# Changes to a nanobody against a YgiT-type zinc finger protein

The target was a bacterial YgiT-type zinc finger domain-containing protein.

Target sequence: MKITKSHNLCPLCGGTKKKGKTIFAVDLGFGVVVVREVPATVCSQCGADWIGDSVAKKLEKIVEEARKRHNLVEVMSLSK

Starting nanobody, numbered sequentially along the chain: QVQLQESGGGLVQAGGSLRLSCAASRSIDSIFAMNWYRQPPGMQRELVATILNDGKIYYADSVKGRFTISRDRARNTVYLQMNSLKPEDTGVYYCNALEIDRVYPELYEYWGQGTQVTVSS

Predicted complex (target, then binder):
Amino acid sequence: MKITKSHNLCPLCGGTKKKGKTIFAVDLGFGVVVVREVPATVCSQCGADWIGDSVAKKLEKIVEEARKRHNLVEVMSLSK
Amino acid sequence: QVQLQESGGGLVQAGGSLRLSCAASRSIDSIFAMNWYRQPPGMQRELVATILNDGKIYYADSVKGRFTISRDRARNTVYLQMNSLKPEDTGVYYCNALEIDRVYPELYEYWGQGTQVTVSS
């Protein structure tokens, strides 16, 4: 597979990538955390996303706090 | 959009069993999580069991070993087998689904209308 290096093209499906928001979901082994409104670059065709380092650090903190609460399912929004 | 319809509730004596069903109006292949909640009389709704798309299952401590969640993808239905029922299991049981659309993108949450479970001493 030859992957185009253009920032606008998705390397997985060839669709257009755009800056936007995505849904981050992680299984914690005792439950799951879903975070809405996560800044990311998202492929408009297949939905693949790329989350930058600063946002990823925020998500790591959210996950660590969710581990302490030990809830089965949590749904929250990053921008709220 | 997904419509969820619960069934199988009723009156049962302590120690008895019930099986709840949650039928979805379309394929549940895109559903990230199917959940059972319950609302005891005069209390807040609480999560009882979760089944993830990949088949992982989680239970609230109060029901572990007594309740079993399962899924039939061909019938678009999730079940909750409830054994060794106790009076504290009394409440309205709700089916809930979380669907992640990664292209749009959006998180959708769907609720059924609920089914009453009453466990008498």

Every structure and outcome described here was computed, and none was measured.

## E106S

With E106S in the binder's CDR3, predicted affinity decreased sharply from that of the starting design, which remained the running best. Glu106 had formed a salt bridge with target Arg36, whereas the candidate could not be placed reliably on the target. Serine is short and neutral, so losing the charge pair was the likely cause.

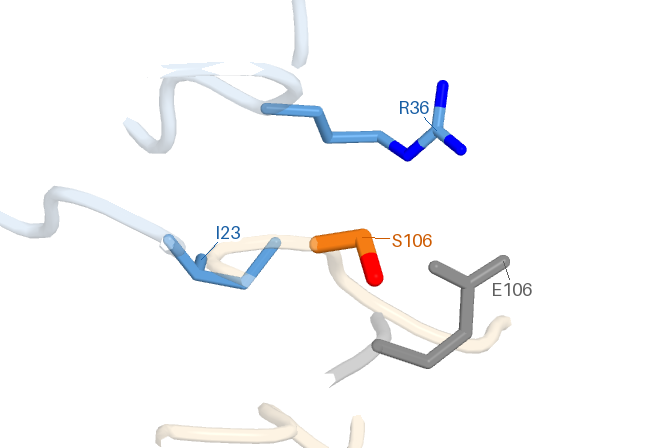
E106S laid onto the earlier pose, with the old side chain gray, the new one orange, and target Ile23 and Arg36 blue. Only one of the repeated predictions is pictured each time, with dashes for its possible hydrogen bonds; the discussion ignores those that don't recur across predictions.

## F32L and L52Y

Pairing F32L in CDR1 with L52Y in CDR2 had a strongly negative predicted effect. Binder Phe32 had rested against target Ala25, Val32 and Val34, while Leu52 grazed target Asp27 and Val32. No dependable binding mode emerged. Leucine may have underfilled the hydrophobic patch, or tyrosine may have crowded its edge.

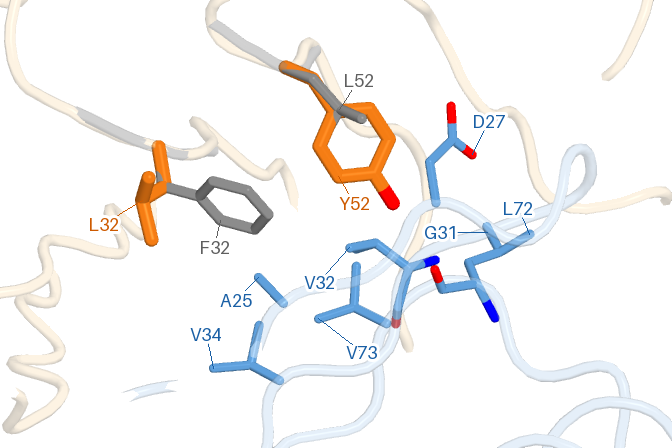
F32L and L52Y on the earlier pose, near target Ala25, Asp27, Val32 and Val34.

## L98I

The CDR3 change L98I greatly decreased predicted affinity. Leu98 had only brushed target Val73 and Val75, yet its isomer left the complex uncertain. Such light contacts did not explain the size of the loss.

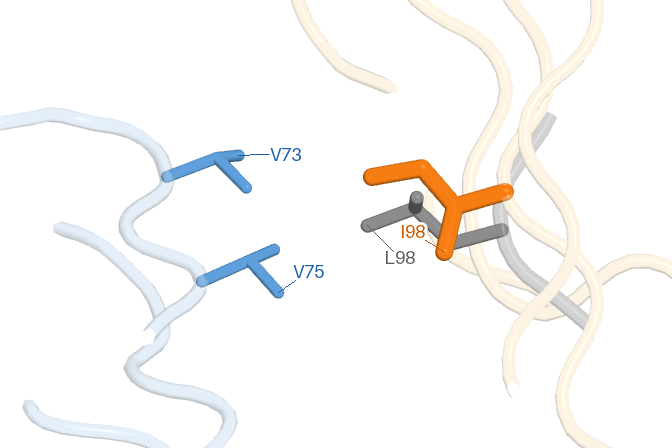
L98I beside target Val73 and Val75.

## E106Y and L107N

Predicted affinity decreased steeply when CDR3 received E106Y and L107N. Glu106 had paired with target Arg36, and Leu107 had lain against target Val34 and Arg36. The candidate found no convincing placement, plausibly because it gave up both a negative charge and a hydrophobic side chain.

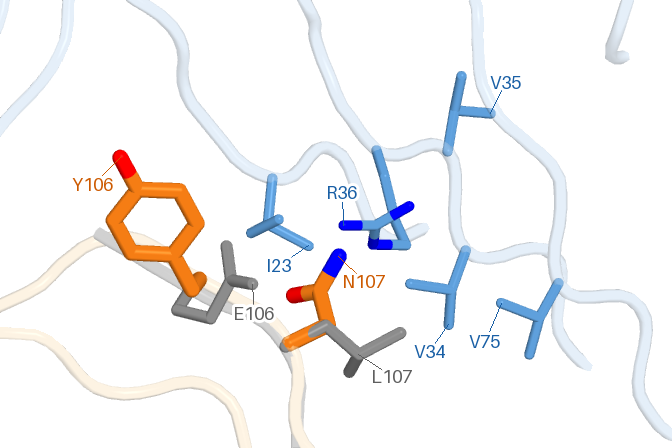
E106Y and L107N on the earlier pose, near target Ile23, Val34 and Arg36.

## I57T

For I57T in CDR2, the predicted effect was positive, and the candidate became the running best. Neither isoleucine nor threonine touched the target consistently, but the binder's neighbouring Tyr58 gained packing against target Asp27. The benefit may therefore have been indirect, through a small adjustment of the loop.

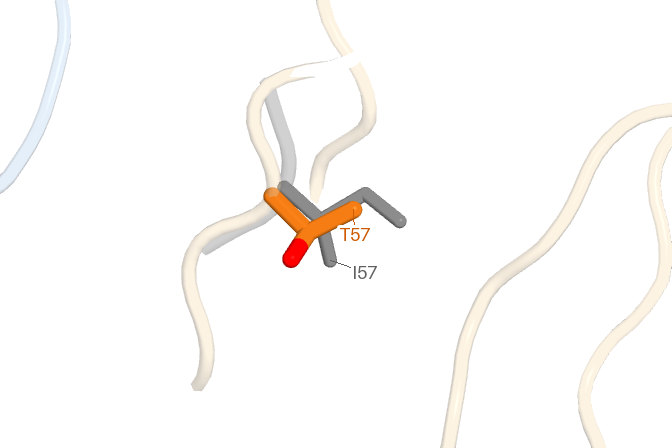
I57T, with no target residue close enough to be drawn.

## A33L and Y59L

Adding A33L in CDR1 and Y59L in CDR2 increased predicted affinity, and both were carried forward with I57T. Ala33 had made no lasting contact, whereas Leu33 reached target Val32. Binder position 59 skimmed target Leu72 before and after, and Leu107 lost contact with target Val75. Better coverage of a hydrophobic strand residue offered a plausible explanation, although neither change was tested alone.

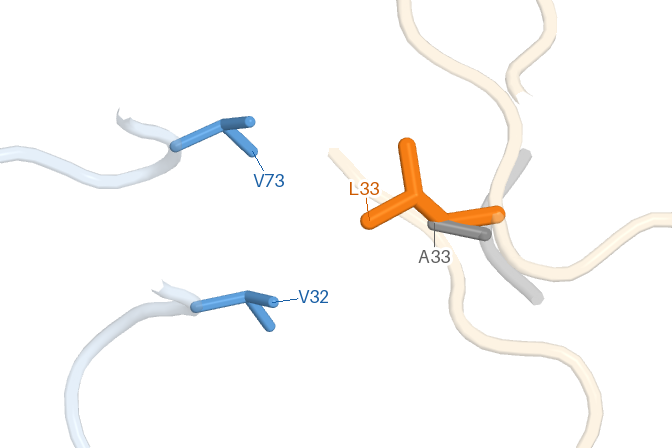
A33L beside target Val32 and Val73.

## K56H and E106V

The predicted effect of K56H in CDR2 with E106V in CDR3 was strongly negative. Lys56 had formed a salt bridge with target Asp27, and Glu106 another with target Arg36. Valine is uncharged and histidine mostly so, which may explain why the candidate had no well-defined position on the target.

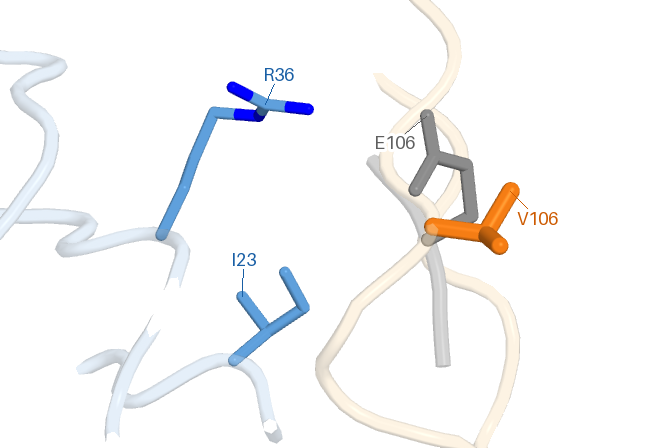
E106V on the earlier pose, near target Ile23 and Arg36.

## R102P and L107F

Together, R102P and L107F in CDR3 greatly decreased predicted affinity. Arg102 had hydrogen-bonded to the backbone of target Ile23 and touched target Gly47, while Leu107 covered target Val34 and Arg36. The new complex was unreliable. Proline cannot donate a hydrogen bond and restricts the loop, and phenylalanine needs more room, so either could have been responsible.

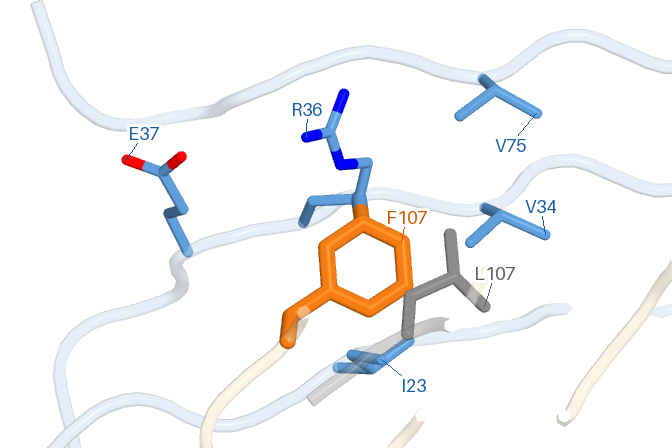
L107F among target Ile23, Val34, Arg36, Glu37 and Val75.

## D54S and E106H

A large decrease in predicted affinity followed D54S in CDR2 and E106H in CDR3. Asp54 had sat near the like charge of target Asp27, while Ser54 made no consistent contact. His106 merely grazed target Ile23 instead of pairing with target Arg36. Any relief of repulsion was apparently outweighed by the missing salt bridge.

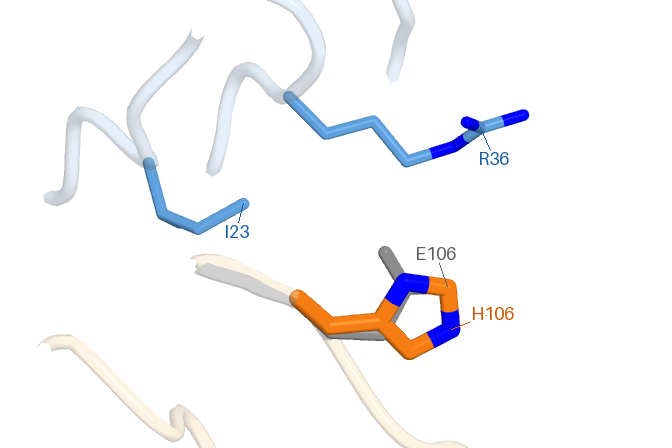
E106H beside target Ile23 and Arg36.

## L52M

With L52M in CDR2, predicted affinity decreased. In the running best, Leu52 now sat against target Asp27 and Val32, and methionine did the same. Binder Asp54 also ceased to lie near target Asp27, which would ordinarily help, so the contacts did not account for the decline.

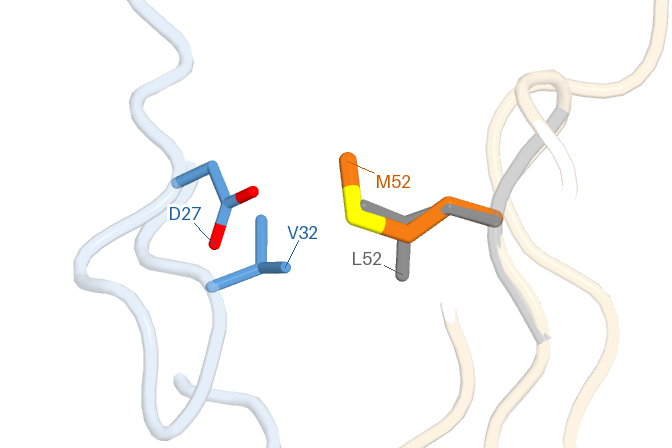
L52M beside target Asp27 and Val32.

## I100G and L107I

The CDR3 changes I100G and L107I had a strongly negative predicted effect. Ile100 had leaned on target Ile23, and Leu107 on target Val34 and Arg36. No trustworthy arrangement was found for the candidate. Glycine removed a hydrophobic side chain and may have loosened the loop, while isoleucine's different branching may have fitted less well.

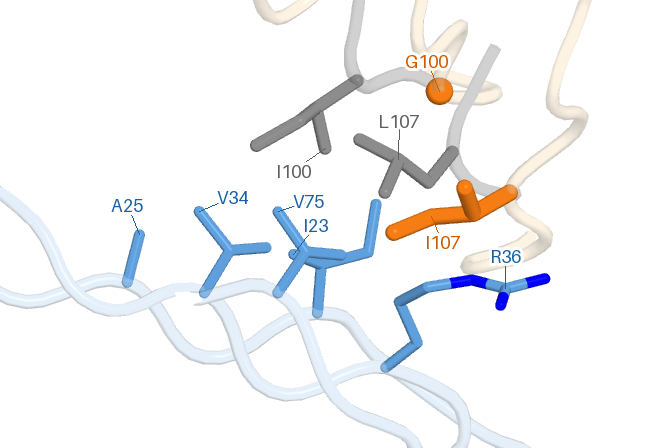
I100G and L107I near target Ile23, Ala25, Val34 and Arg36.

## L98D

Predicted affinity decreased sharply with L98D in CDR3. Leucine's faint contact with target Val73 and Val75 gave way to an unresolved binding mode. A charge would suit those neighbours poorly, but isoleucine had also fared badly, suggesting that leucine's particular shape mattered, perhaps in supporting the loop.

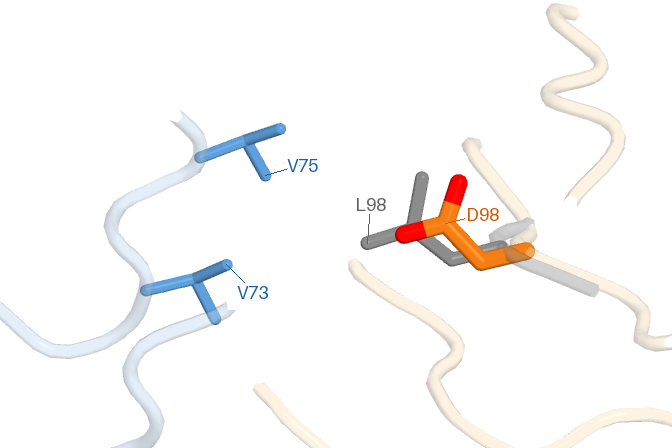
L98D on the earlier pose, near target Val73 and Val75.

## Y58H and I100W

Combining Y58H in CDR2 with I100W in CDR3 greatly decreased predicted affinity. Tyr58 had hydrogen-bonded to target Asp27 and nestled against that residue and the target's Gly29, Phe30 and Gly31. Histidine kept the bond, added one to the Gly29 backbone and reached target Leu72, but lost the packing against Asp27 and Phe30.

Trp100 touched target Ile23 as isoleucine had, and binder Leu107 now did too. However, binder Arg102 lost its bond to the Ile23 backbone, Phe32 left target Val32, and Asp54 no longer lay near target Asp27. The new contacts seemed a poor exchange for the old, though neither change could be singled out.

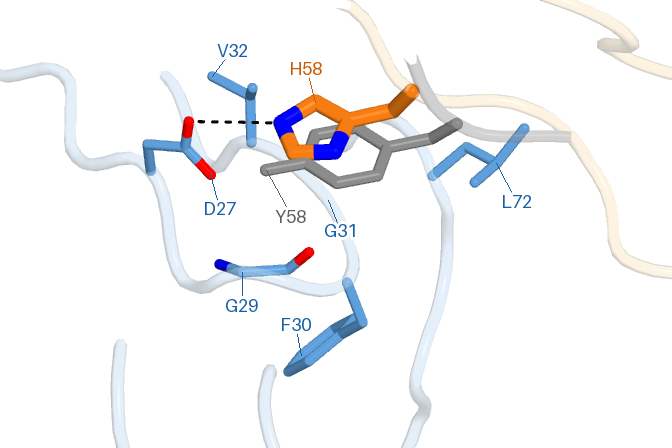
Y58H among target Asp27, Gly29, Phe30, Gly31 and Leu72.

## L33F and I100L

For L33F in CDR1 with I100L in CDR3, the predicted effect was strongly negative. Leu33 had met target Val32, and Ile100 target Ile23, but the candidate could not be positioned with confidence. Both replacements were hydrophobic, which pointed to a mismatch of size or shape at one or both sites.

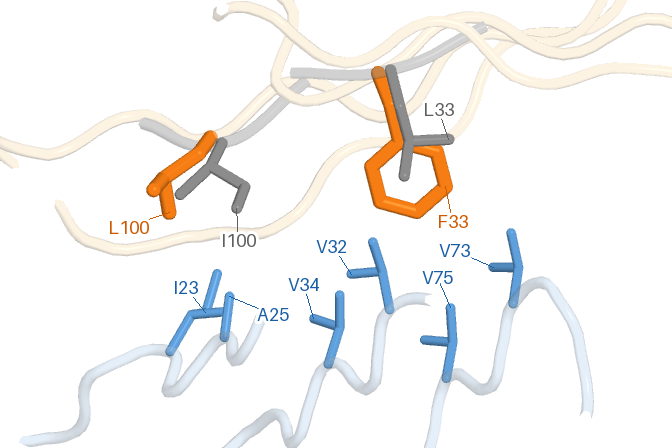
L33F and I100L near target Ile23, Val32, Val34 and Val73.

## Y58W

On its own, Y58W in CDR2 caused a large decrease in predicted affinity. Tyrosine had bonded to target Asp27 and fitted along the target loop from Gly29 to Gly31. Tryptophan yielded no reliable complex, perhaps because it is bulkier and lacks the hydroxyl.

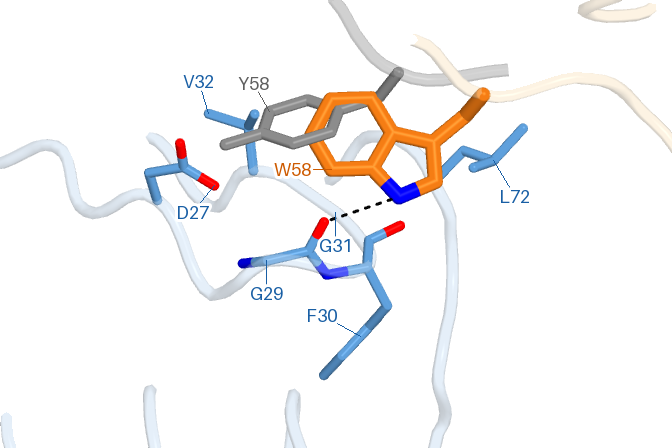
Y58W beside target Asp27, Gly29, Phe30 and Gly31.

## Y58S

Predicted affinity decreased steeply with Y58S in CDR2, and the candidate's placement was uncertain. Serine retained a hydroxyl, but was probably too short to reach target Asp27 and had no ring to lay against the adjoining loop.

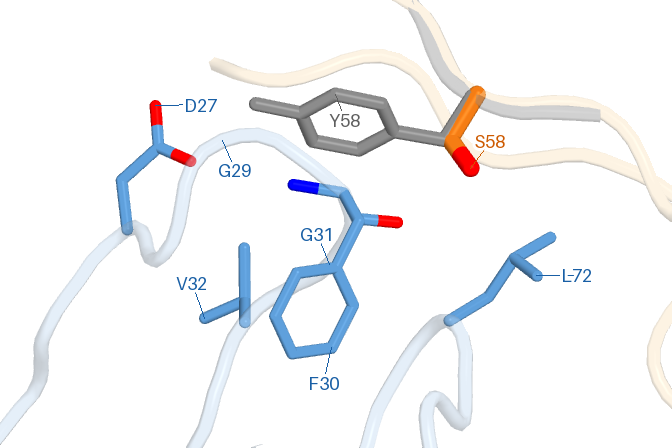
Y58S on the earlier pose, near target Asp27, Gly29, Phe30 and Gly31.

## L52I and V103Y

The candidate carrying L52I in CDR2 and V103Y in CDR3 showed a strongly negative predicted effect. Ile52 preserved leucine's contacts with target Asp27 and Val32. Val103 had touched target Gln45 and Cys46, whereas tyrosine met only Gln45. The larger ring may have fitted poorly, but this modest difference did not fully explain the loss.

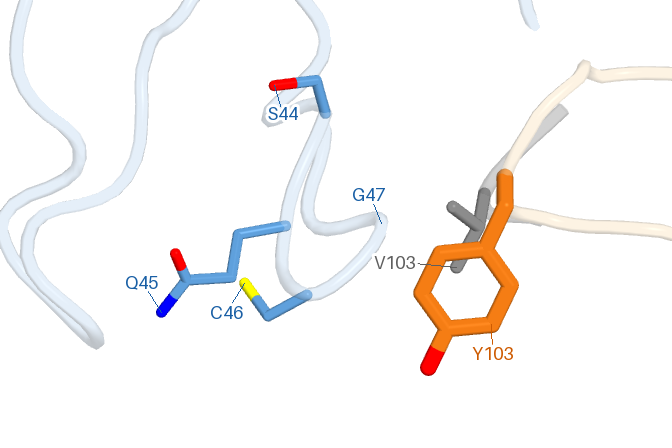
V103Y beside target Ser44, Gln45, Cys46 and Gly47.

## Y104N

With Y104N in CDR3, predicted affinity increased, and the candidate became the running best. Neither side chain made sustained contact with the target, and binder Val103 lost its contact with target Gln45. The contacts left the gain unexplained, although an effect on loop conformation was possible.

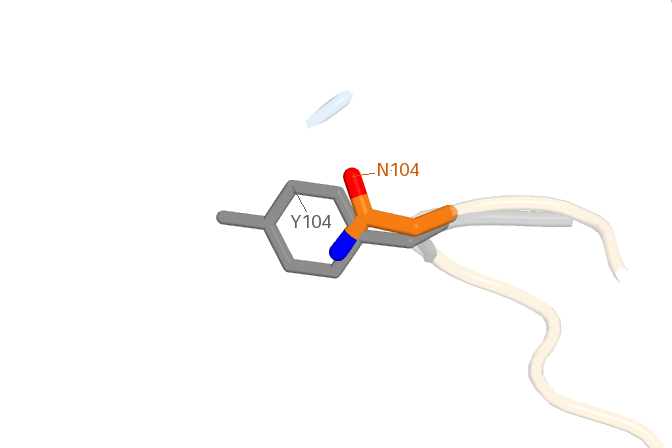
Y104N, with no target residue close enough to be drawn.

## The resulting design

The overall best design carried A33L, I57T, Y59L and Y104N. Its predicted affinity was far higher than that of the start, and its interface was modelled with confidence.

Final sequence: QVQLQESGGGLVQAGGSLRLSCAASRSIDSIFLMNWYRQPPGMQRELVATILNDGKTYLADSVKGRFTISRDRARNTVYLQMNSLKPEDTGVYYCNALEIDRVNPELYEYWGQGTQVTVSS

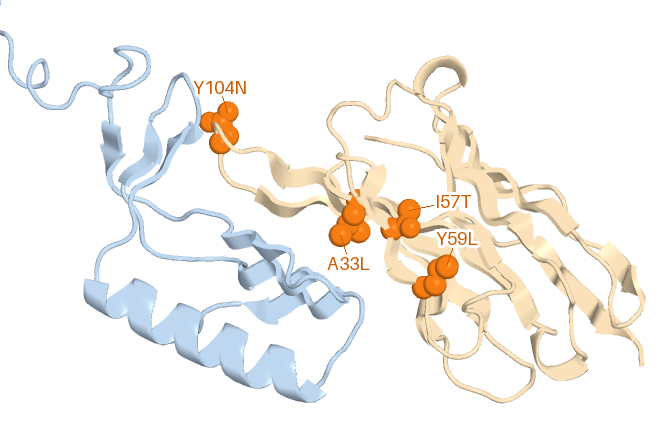
The whole final complex, with the target pale blue, the binder pale orange and the side chains that differ from the start as orange spheres.

## What the predictions favoured

The predictions favoured close-fitting, mostly hydrophobic side chains over the target's strands and nearby loops. Binder Phe32 covered target Ala25, Val32 and Val34, with binder Leu33 and Leu52 also meeting Val32. Leu107 lay on target Val34 and Arg36, Ile100 on target Ile23, and Leu47 and Thr50 on target Val73. In the final complex, Val103 met target Ser44 and Cys46, and Pro105 met target Lys21, Thr22 and Val42.

Around this packing, the favoured binder offered an acid at position 106 for target Arg36, a base at 56 for target Asp27, and a hydrogen-bond donor at 102 for the target's Ile23 backbone. At 58 it kept tyrosine, which combined a ring with a well-placed hydroxyl. Single changes supported retaining Glu106, Tyr58, Leu98 and, less strongly, Leu52. The other interface preferences rested on paired changes or contacts alone.

The predictions argued against removing the charge at 106, resizing Tyr58, or treating similar hydrophobic residues as interchangeable. They favoured leaving established contacts intact and changing binder positions that had touched the target little or not at all, with Leu98 a clear exception.